Substitutions in a minibinder against a bacterial helix-turn-helix regulator

The surface in question belongs to a bacterial helix-turn-helix transcriptional regulator and spans helices, strands and loops. It offers a patch of aliphatic side chains, a helix face bearing serine, histidine and tyrosine, and several arginines. The binder was a 68-residue helical miniprotein. All structures and binding effects described here were computed, not measured.

Target sequence: MKGTHLGEFEELVLLTVGILDGEAYGISVMDEIETHAERKVSISTIHATLYRLESKGFIESYNGEPSATRGGRSKRLYRINMDGQRALEKVRMQRERMWELLPKNAF

Starting binder: GEEEEGEDEEFEELFSRLIALVQYFKENGFSPEEIRAKIRAYAREHVPNEALAEKLLDDVEDIIFLLD

Folding the sequences together gives this model.
Amino acid sequence: MKGTHLGEFEELVLLTVGILDGEAYGISVMDEIETHAERKVSISTIHATLYRLESKGFIESYNGEPSATRGGRSKRLYRINMDGQRALEKVRMQRERMWELLPKNAF
Amino acid sequence: GEEEEGEDEEFEELFSRLIALVQYFKENGFSPEEIRAKIRAYAREHVPNEALAEKLLDDVEDIIFLLD
């Protein structure tokens, strides 16, 4: 349904889940954020954010393929859904509108 | 937005603590299976909310087997 507010860090994680496209899990999200946003974030903060995003209905989790290195266990993967995509678009459009309102010599 | 259930903050704190324990056990030479057993015992003792404990353990298990 809709915990409709998307915090700044939640937006970053949600976008990263979308970028990873079927390969998103805690470590891959953390690594991607370090690479593209130049932010070091603890794995616990990543997992807490994923928990919150799923609770808000913006991502869905599922089990990946079992792996011998995990004793035959699957890892939990995440994917962005339609509501998550709409939430990202809303924030993006909102910010684009605000950038357009800046005076030409604001900076 | 600012309606963080205390549960979200509790999750992050507990998860961070469990990850620190995982690192400690890895540094002391325990196998992933041994670490899993130890982490489950710790959660059983220190996390009375069973639903929260289960989510924590699921997430931590990914780390136990992937941080190698």

The starting design had no reliable predicted placement on the target. Each trial was built on the best design so far, called the baseline, and compared with it. Substitutions always refer to the binder.

Trial 1. S16D/I19L/D59Q/F65W changed two residues in helix 1 and two in helix 3, none with defined contacts yet. The predicted affinity conferred by the set roughly equalled that of the baseline. The variant still had no reliable placement, and the starting design was kept.

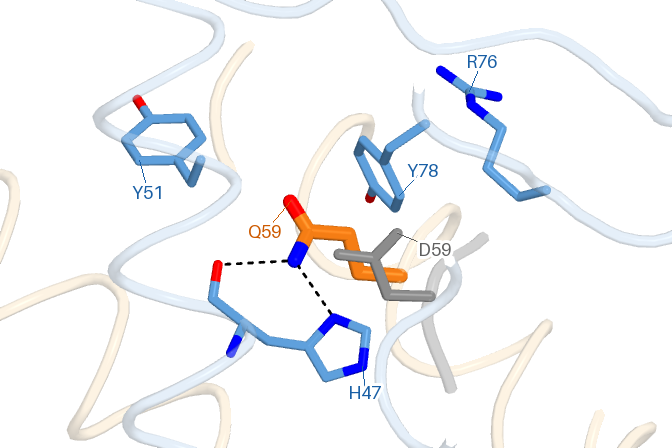
D59Q near target His47, Tyr51, Arg76 and Tyr78, with the old side chain in gray, the new one in orange and target residues in blue. Each close-up shows one of several predicted models, with close polar atoms joined by dashes; the text counts only contacts that most of the models share.

Trial 2. I19D replaced a hydrophobic helix 1 residue, whose contacts were likewise undefined, with a small acid. The computed verdict was greatly improved binding. The binder now docked convincingly, with Asp19 hydrogen-bonded to target Ser44. A carboxylate can accept a bond from the serine hydroxyl, which neither isoleucine nor leucine can, and this probably helped fix the orientation. I19D became the baseline.

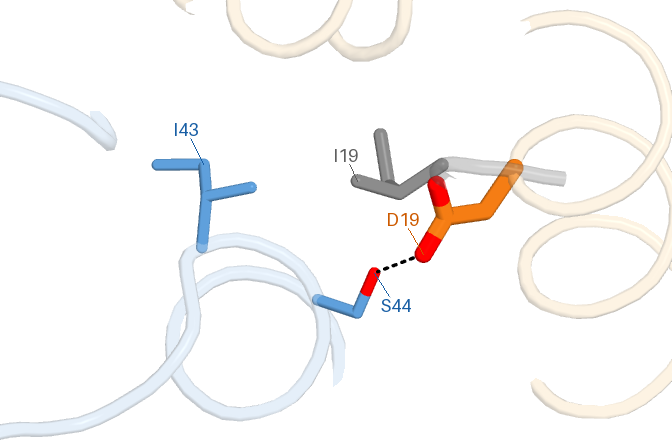
I19D beside target Ile43 and Ser44.

Trial 3. L66F enlarged a helix 3 residue that nestled against target Ile27, Met30 and Ile43. We'd expect this variant to bind far more weakly than the baseline. Phe66 only grazed Ile27, neighboring Phe65 lost its own contact there, and binder Glu54 lost a backbone hydrogen bond to target Arg73. The rigid ring apparently fitted this patch poorly, so Leu66 stayed.

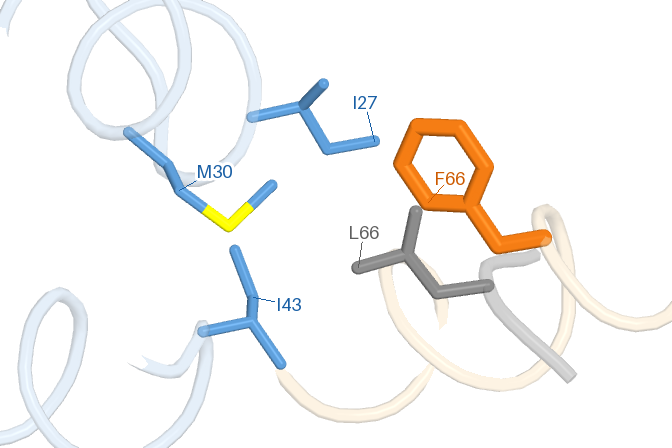
L66F with target Ile27, Met30 and Ile43.

Trial 4. L57I altered a helix 3 residue that lay against target Arg73. The modelled affinity trailed that of the baseline. Ile57 made no lasting contact, and binder Arg40 lost its hold on target Gly71 and Arg73, although binder Asp8 gained a salt bridge to Arg52 and Asp62 a hydrogen bond to the Gly26 backbone. Isoleucine branches close to the backbone and may have disturbed the local helix packing. It was dropped.

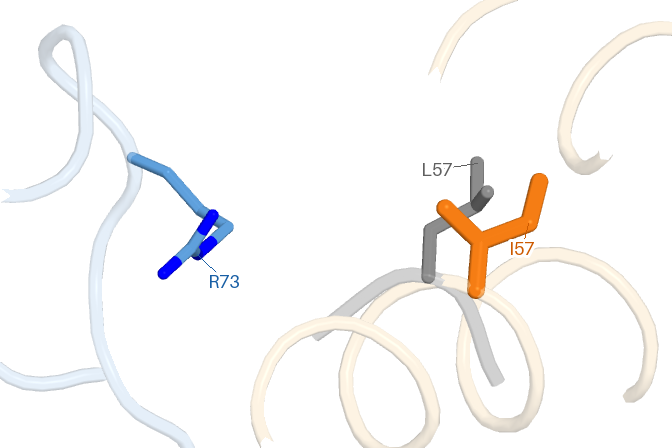
L57I next to target Arg73.

Trial 5. K55E reversed the charge of a helix 3 lysine that touched target Tyr51 and Arg76 and formed a salt bridge with target Glu54. The predicted verdict was reduced binding. Glu55 kept both packing contacts but put a negative charge beside the target's Glu54, and binder Asp58 stopped packing against Arg76. Trading attraction for repulsion was the likely cost, and Lys55 was retained.

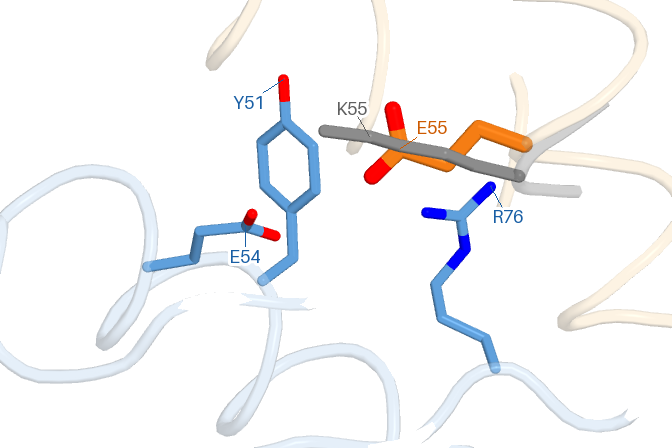
K55E among target Tyr51, Glu54 and Arg76.

Trial 6. K55N/D59L/I63N/L66M changed four helix 3 residues. Besides Lys55 and Leu66, these were Asp59, hydrogen-bonded to target His47, and Ile63, which brushed Ile43 and Ser44. We'd expect much weaker binding than the baseline's. Met66 kept leucine's partners and Leu59 lay against target Ile43, Ser44 and His47, but Asn55 retained only Tyr51, and the hydrogen bond from binder Asp19 to Ser44 vanished. Lost polar pairings plausibly outweighed the added packing, though no substitution could be blamed alone. The set was discarded.

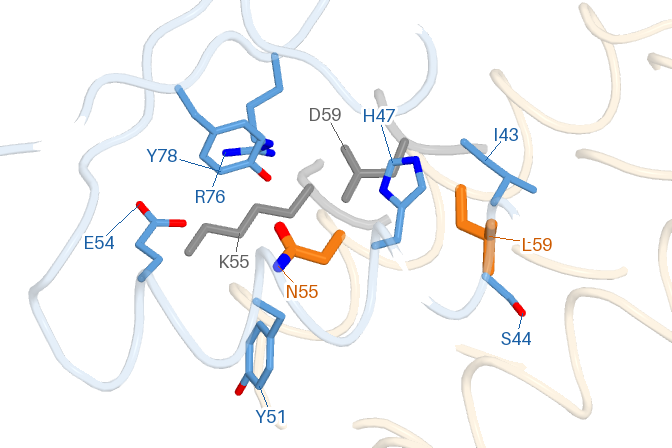
K55N and D59L with target Ile43, Ser44, His47, Tyr51, Glu54, Arg76 and Tyr78.

Trial 7. R40T/D59T/D62F/L66M again changed Asp59 and Leu66, along with Arg40 in helix 2, hydrogen-bonded to the target's Gly71 backbone, and Asp62 in helix 3. Asp62 touched target Tyr25, Ile27 and Ile43, hydrogen-bonded to His47 and paired with Arg70. The predicted affinity fell far below the baseline's. The binder docked differently, with Phe62 on target Ala48, Met66 on Tyr51, Thr59 on Ser44 and Thr40 out of contact. Removing several polar anchors together probably released the original arrangement, and none of the four was kept.

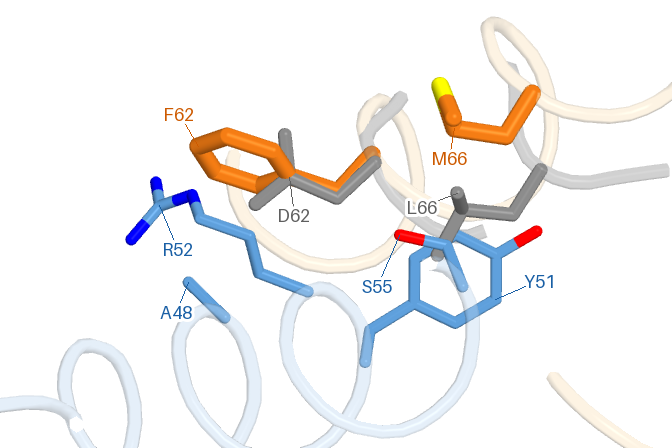
D62F and L66M with target Ala48, Tyr51, Arg52 and Ser55, the baseline overlaid on the variant's pose.

Trial 8. Y24E replaced a helix 1 tyrosine that had no persistent contact with the target. The computed verdict was improved binding. Glu24 made no such contact either, while binder Asp59 gained a salt bridge to target Arg76 and Asp58 stopped packing against it. The contacts did not really explain the gain, though extra negative charge may suit an arginine-rich site. Y24E joined I19D in the baseline.

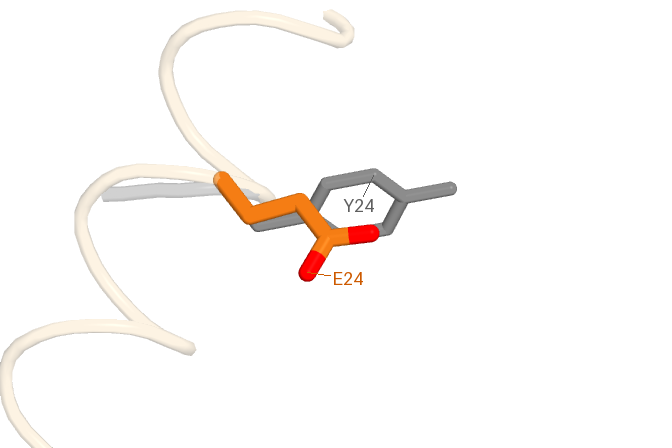
Y24E, with no target residue near enough to draw.

Trial 9. E7G/E13T/D59A/E61D changed Glu7, which touched target Tyr51, and Glu13, which touched nothing steadily. It also changed Asp59, in contact with His47 and Arg76, and Glu61, which lay against Arg70 and Arg73. We'd expect binding on par with the baseline's. Gly7 only skimmed Tyr51 and Ala59 kept only His47. Asp61 formed salt bridges to target Arg70 and Arg73, while binder Glu54 lost its bonds to Arg73. Gains and losses may have cancelled, and the baseline stood.

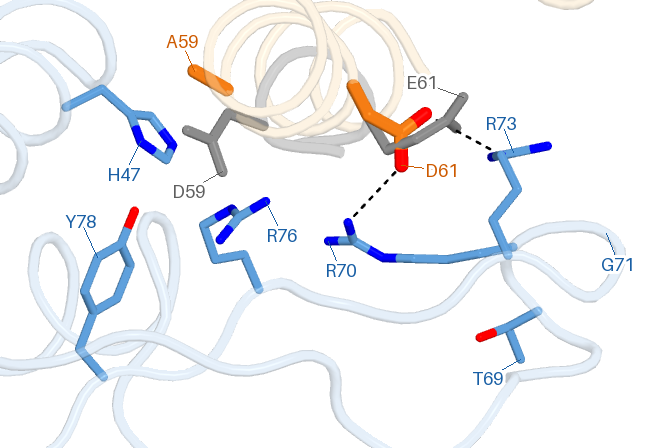
E61D and D59A with target His47, Thr69, Arg70, Gly71, Arg73, Arg76 and Tyr78.

Trial 10. F15L/L57F/E61A/L66E altered Phe15, which rested on target Ser44 and His47, Leu57 and Glu61 at the arginine loop, and Leu66 on the aliphatic patch. The modelled affinity lagged far behind the baseline's, and no reliable placement remained. Putting a charge against target Ile27, Met30 and Ile43 was a plausible cause, as was removing an acid from the arginines, but the effects could not be separated. The set was rejected.

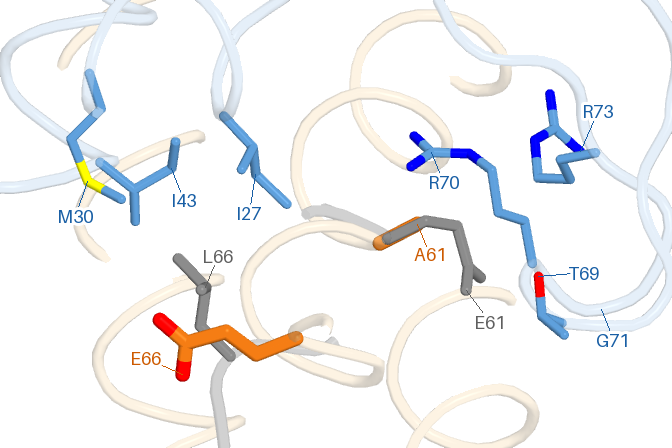
L66E and E61A with target Ile27, Met30, Ile43, Thr69, Arg70, Gly71 and Arg73, the variant overlaid on the baseline's pose.

Trial 11. K55A truncated the lysine that reached target Tyr51, Arg76 and Glu54. The predicted verdict was sharply reduced binding. Ala55 lost the salt bridge and hardly reached Tyr51 or Arg76, and binder Glu7 and Asp8 also came off Tyr51. Glutamate had preserved the packing at position 55 and cost less against its own baseline, suggesting that length mattered as well as charge. Lys55 stayed.

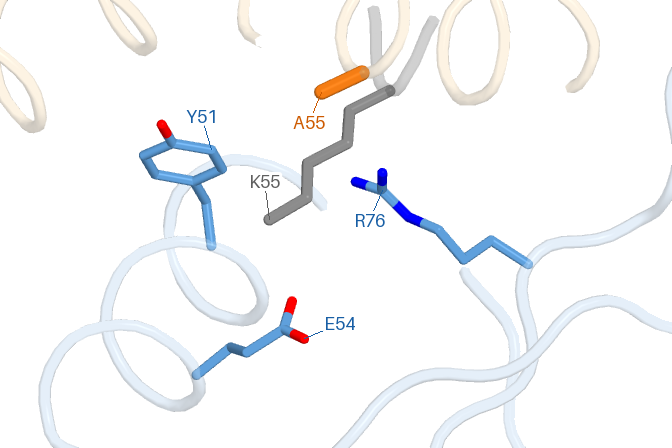
K55A with target Tyr51, Glu54 and Arg76.

Trial 12. D62N swapped acid for amide at the residue linking target Tyr25, Ile27, Ile43, His47 and Arg70. We'd expect far weaker binding than the baseline's. The binder shifted to another pose, with Asn62 against target Tyr51. Since the two side chains are almost the same size, the carboxylate's pairing with Arg70 and His47 probably held the original register. Asp62 was kept.

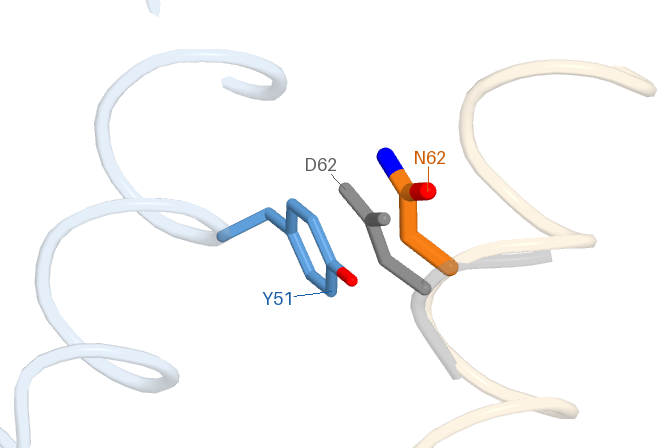
D62N near target Tyr51, the baseline overlaid on the variant's pose.

Trial 13. E7F/K55Y/E61I/D62W put bulky, uncharged residues in place of Glu7 and Lys55, both on target Tyr51, and Glu61 and Asp62, both in contact with Arg70. The predicted affinity was far short of the baseline's. No credible pose emerged, which was consistent with the cost of changing Lys55 or Asp62 individually. The baseline was unchanged.

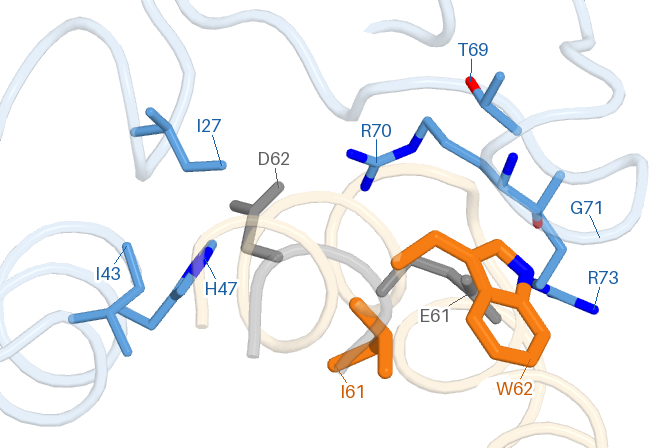
D62W and E61I with target Ile27, Ile43, His47, Thr69, Arg70, Gly71 and Arg73, the variant overlaid on the baseline's pose.

Trial 14. D59A, this time alone, removed an acid that touched target His47 and paired with Arg76. The computed verdict was essentially unchanged binding. Ala59 still touched His47, and binder Asp58 packed against Arg76 while losing a hydrogen bond to Asn63. Asp58 already had a salt bridge to Arg76, which may have made the second one dispensable. The substitution was not adopted.

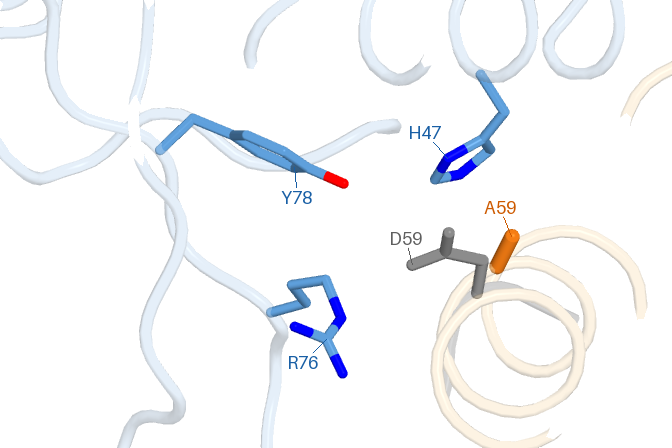
D59A with target His47, Arg76 and Tyr78.

Trial 15. R40Y/E54R/D59E/L66A changed Arg40, near target Arg73, and the binder's Glu54, which held Arg73 through a salt bridge and a backbone hydrogen bond. It also changed Asp59 by His47 and Arg76, and Leu66 on the aliphatic patch. We'd expect binding to be much weaker than the baseline's. The model found no dependable placement. Arg54 would face a like charge and Ala66 would leave the patch uncovered, so either could have contributed. Nothing was carried forward.

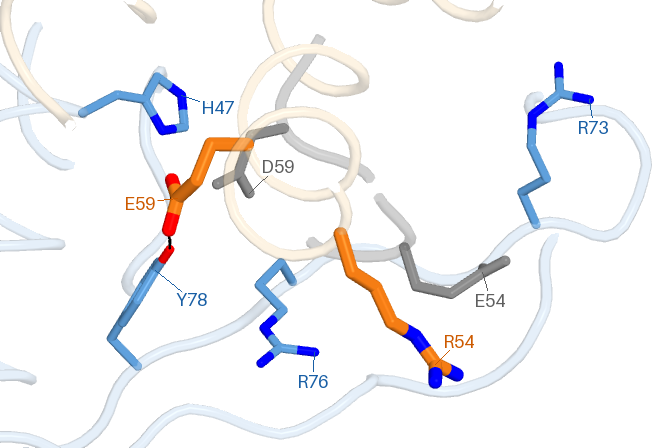
D59E and E54R with target His47, Arg73, Arg76 and Tyr78.

Trial 16. L57Q made the leucine on target Arg73 polar. The modelled affinity about matched the baseline's. Gln57 had no lasting contact. In helix 1, Phe11 gained target Arg52 and Phe15 gained Ala48 and Tyr51, while Glu7 and Asp8 left Tyr51. Both glutamine and isoleucine gave up Arg73, so isoleucine's penalty more likely came from its shape than from that loss. Leu57 remained.

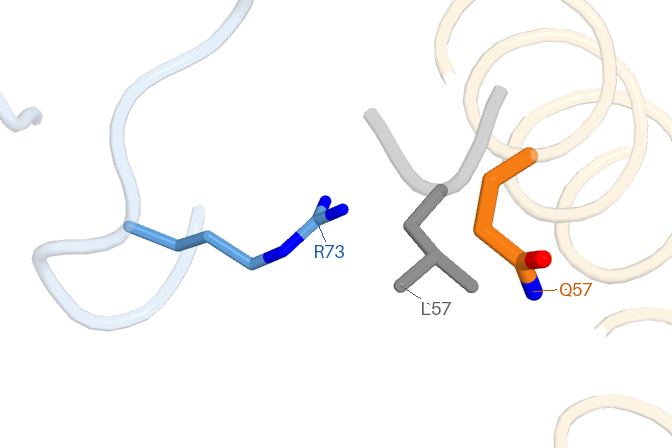
L57Q beside target Arg73.

Trial 17. D8Y/D19Q/D58E/E61W changed four acids. Asp8 touched target Tyr51 and Arg52 and hydrogen-bonded to Ser55, Asp19 bonded to Ser44, Asp58 engaged Asn63, Arg70, Arg73 and Arg76, and Glu61 lay against Arg70 and Arg73. The predicted verdict was greatly reduced binding, with no trustworthy pose. Losing Asp19, which had first brought a defined placement, was one suspect among several. The set was dropped.

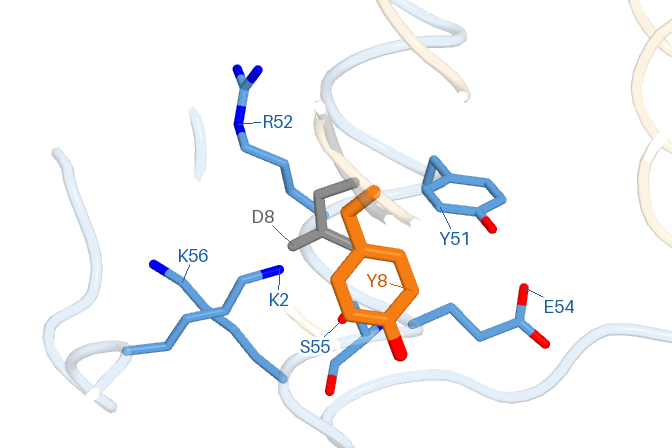
D8Y with target Lys2, Tyr51, Arg52, Glu54, Ser55 and Lys56, the variant overlaid on the baseline's pose.

Trial 18. E4P/E7G/D8V/F15L changed Glu4, a loop residue with no steady contact, and three helix 1 residues: Glu7 on target Tyr51, Asp8 on Tyr51, Arg52 and Ser55, and Phe15 on Ser44 and His47. We'd expect stronger binding than the baseline's. Pro4 stayed clear and Gly7 only brushed Tyr51. Val8 kept Tyr51 and Arg52 without the Ser55 hydrogen bond, and Leu15 added Ala48 to its partners. Binder Asp58 and Asp62 also gained packing on Arg76 and His47, respectively. Compact nonpolar side chains may have seated helix 1 better, but credit belonged to the set, which became the baseline.

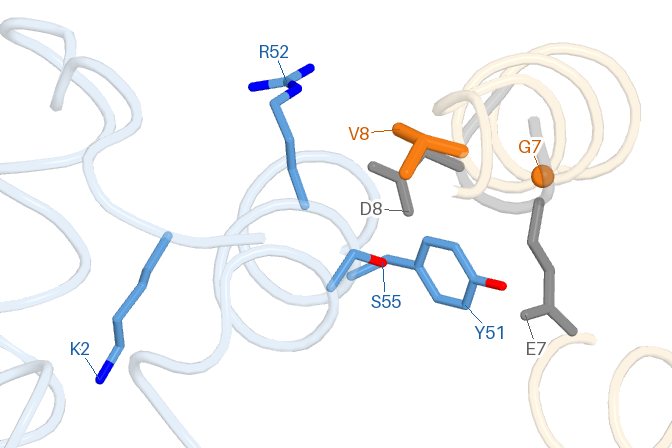
D8V and E7G with target Lys2, Tyr51, Arg52 and Ser55.

Trial 19. E12Q/L57D/D62I/I63Y changed Glu12, which touched target Ala48 and paired with Arg52, Leu57 on Arg73, Asp62 between His47 and Arg70, and Ile63 on Ile43. The predicted affinity trailed the baseline's by a wide margin, and no reliable pose survived. Losing the Asp62 carboxylate could have been enough, judging from D62N, though the others may have added to it. The set was not kept.

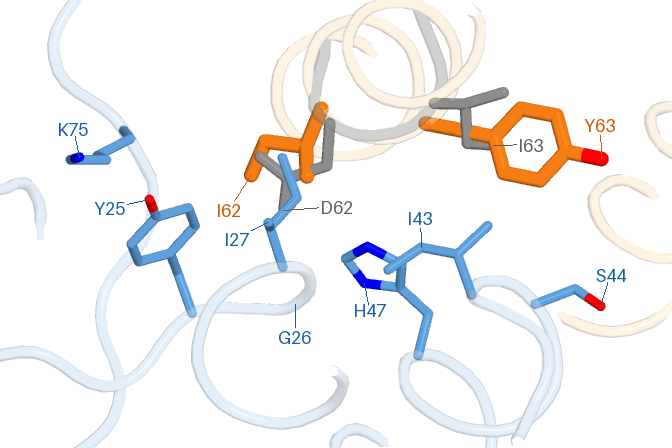
D62I and I63Y with target Tyr25, Gly26, Ile27, Ile43, Ser44, His47 and Lys75.

The best design overall came from trial 18 and carried E4P/E7G/D8V/F15L/I19D/Y24E. It had a confidently modelled interface and was predicted to bind far better than the starting design.

Final binder: GEEPEGGVEEFEELLSRLDALVQEFKENGFSPEEIRAKIRAYAREHVPNEALAEKLLDDVEDIIFLLD

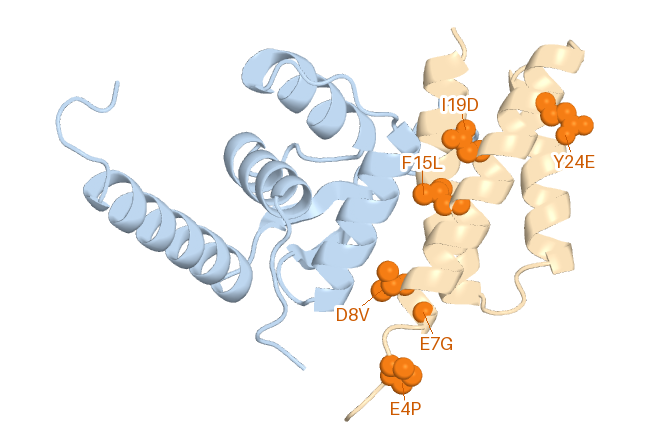
The whole final complex, with the target in pale blue, the binder in pale orange and side chains that differ from the start as orange spheres.

The predictions favored a binder with a few well-placed polar anchors. Single substitutions supported Asp19 for target Ser44, Asp62 for His47 and Arg70, and the long, positive Lys55 for Tyr51, Arg76 and Glu54. They also favored leucine over phenylalanine at binder position 66, on the patch formed by target Ile27, Met30 and Ile43. Binder Glu54, Asp58 and Glu61 lined the target's arginines and Glu12 paired with Arg52, although none was tested alone. Val8 and Leu15 suited the target helix running from Ser44 to Arg52, as part of a group, and Glu24 helped without touching the target.

There was room for alanine at binder position 59 or glutamine at 57. The models argued against neutralizing Asp62, shortening or reversing Lys55, placing isoleucine at 57, and exchanging several charged contacts for bulky hydrophobic ones.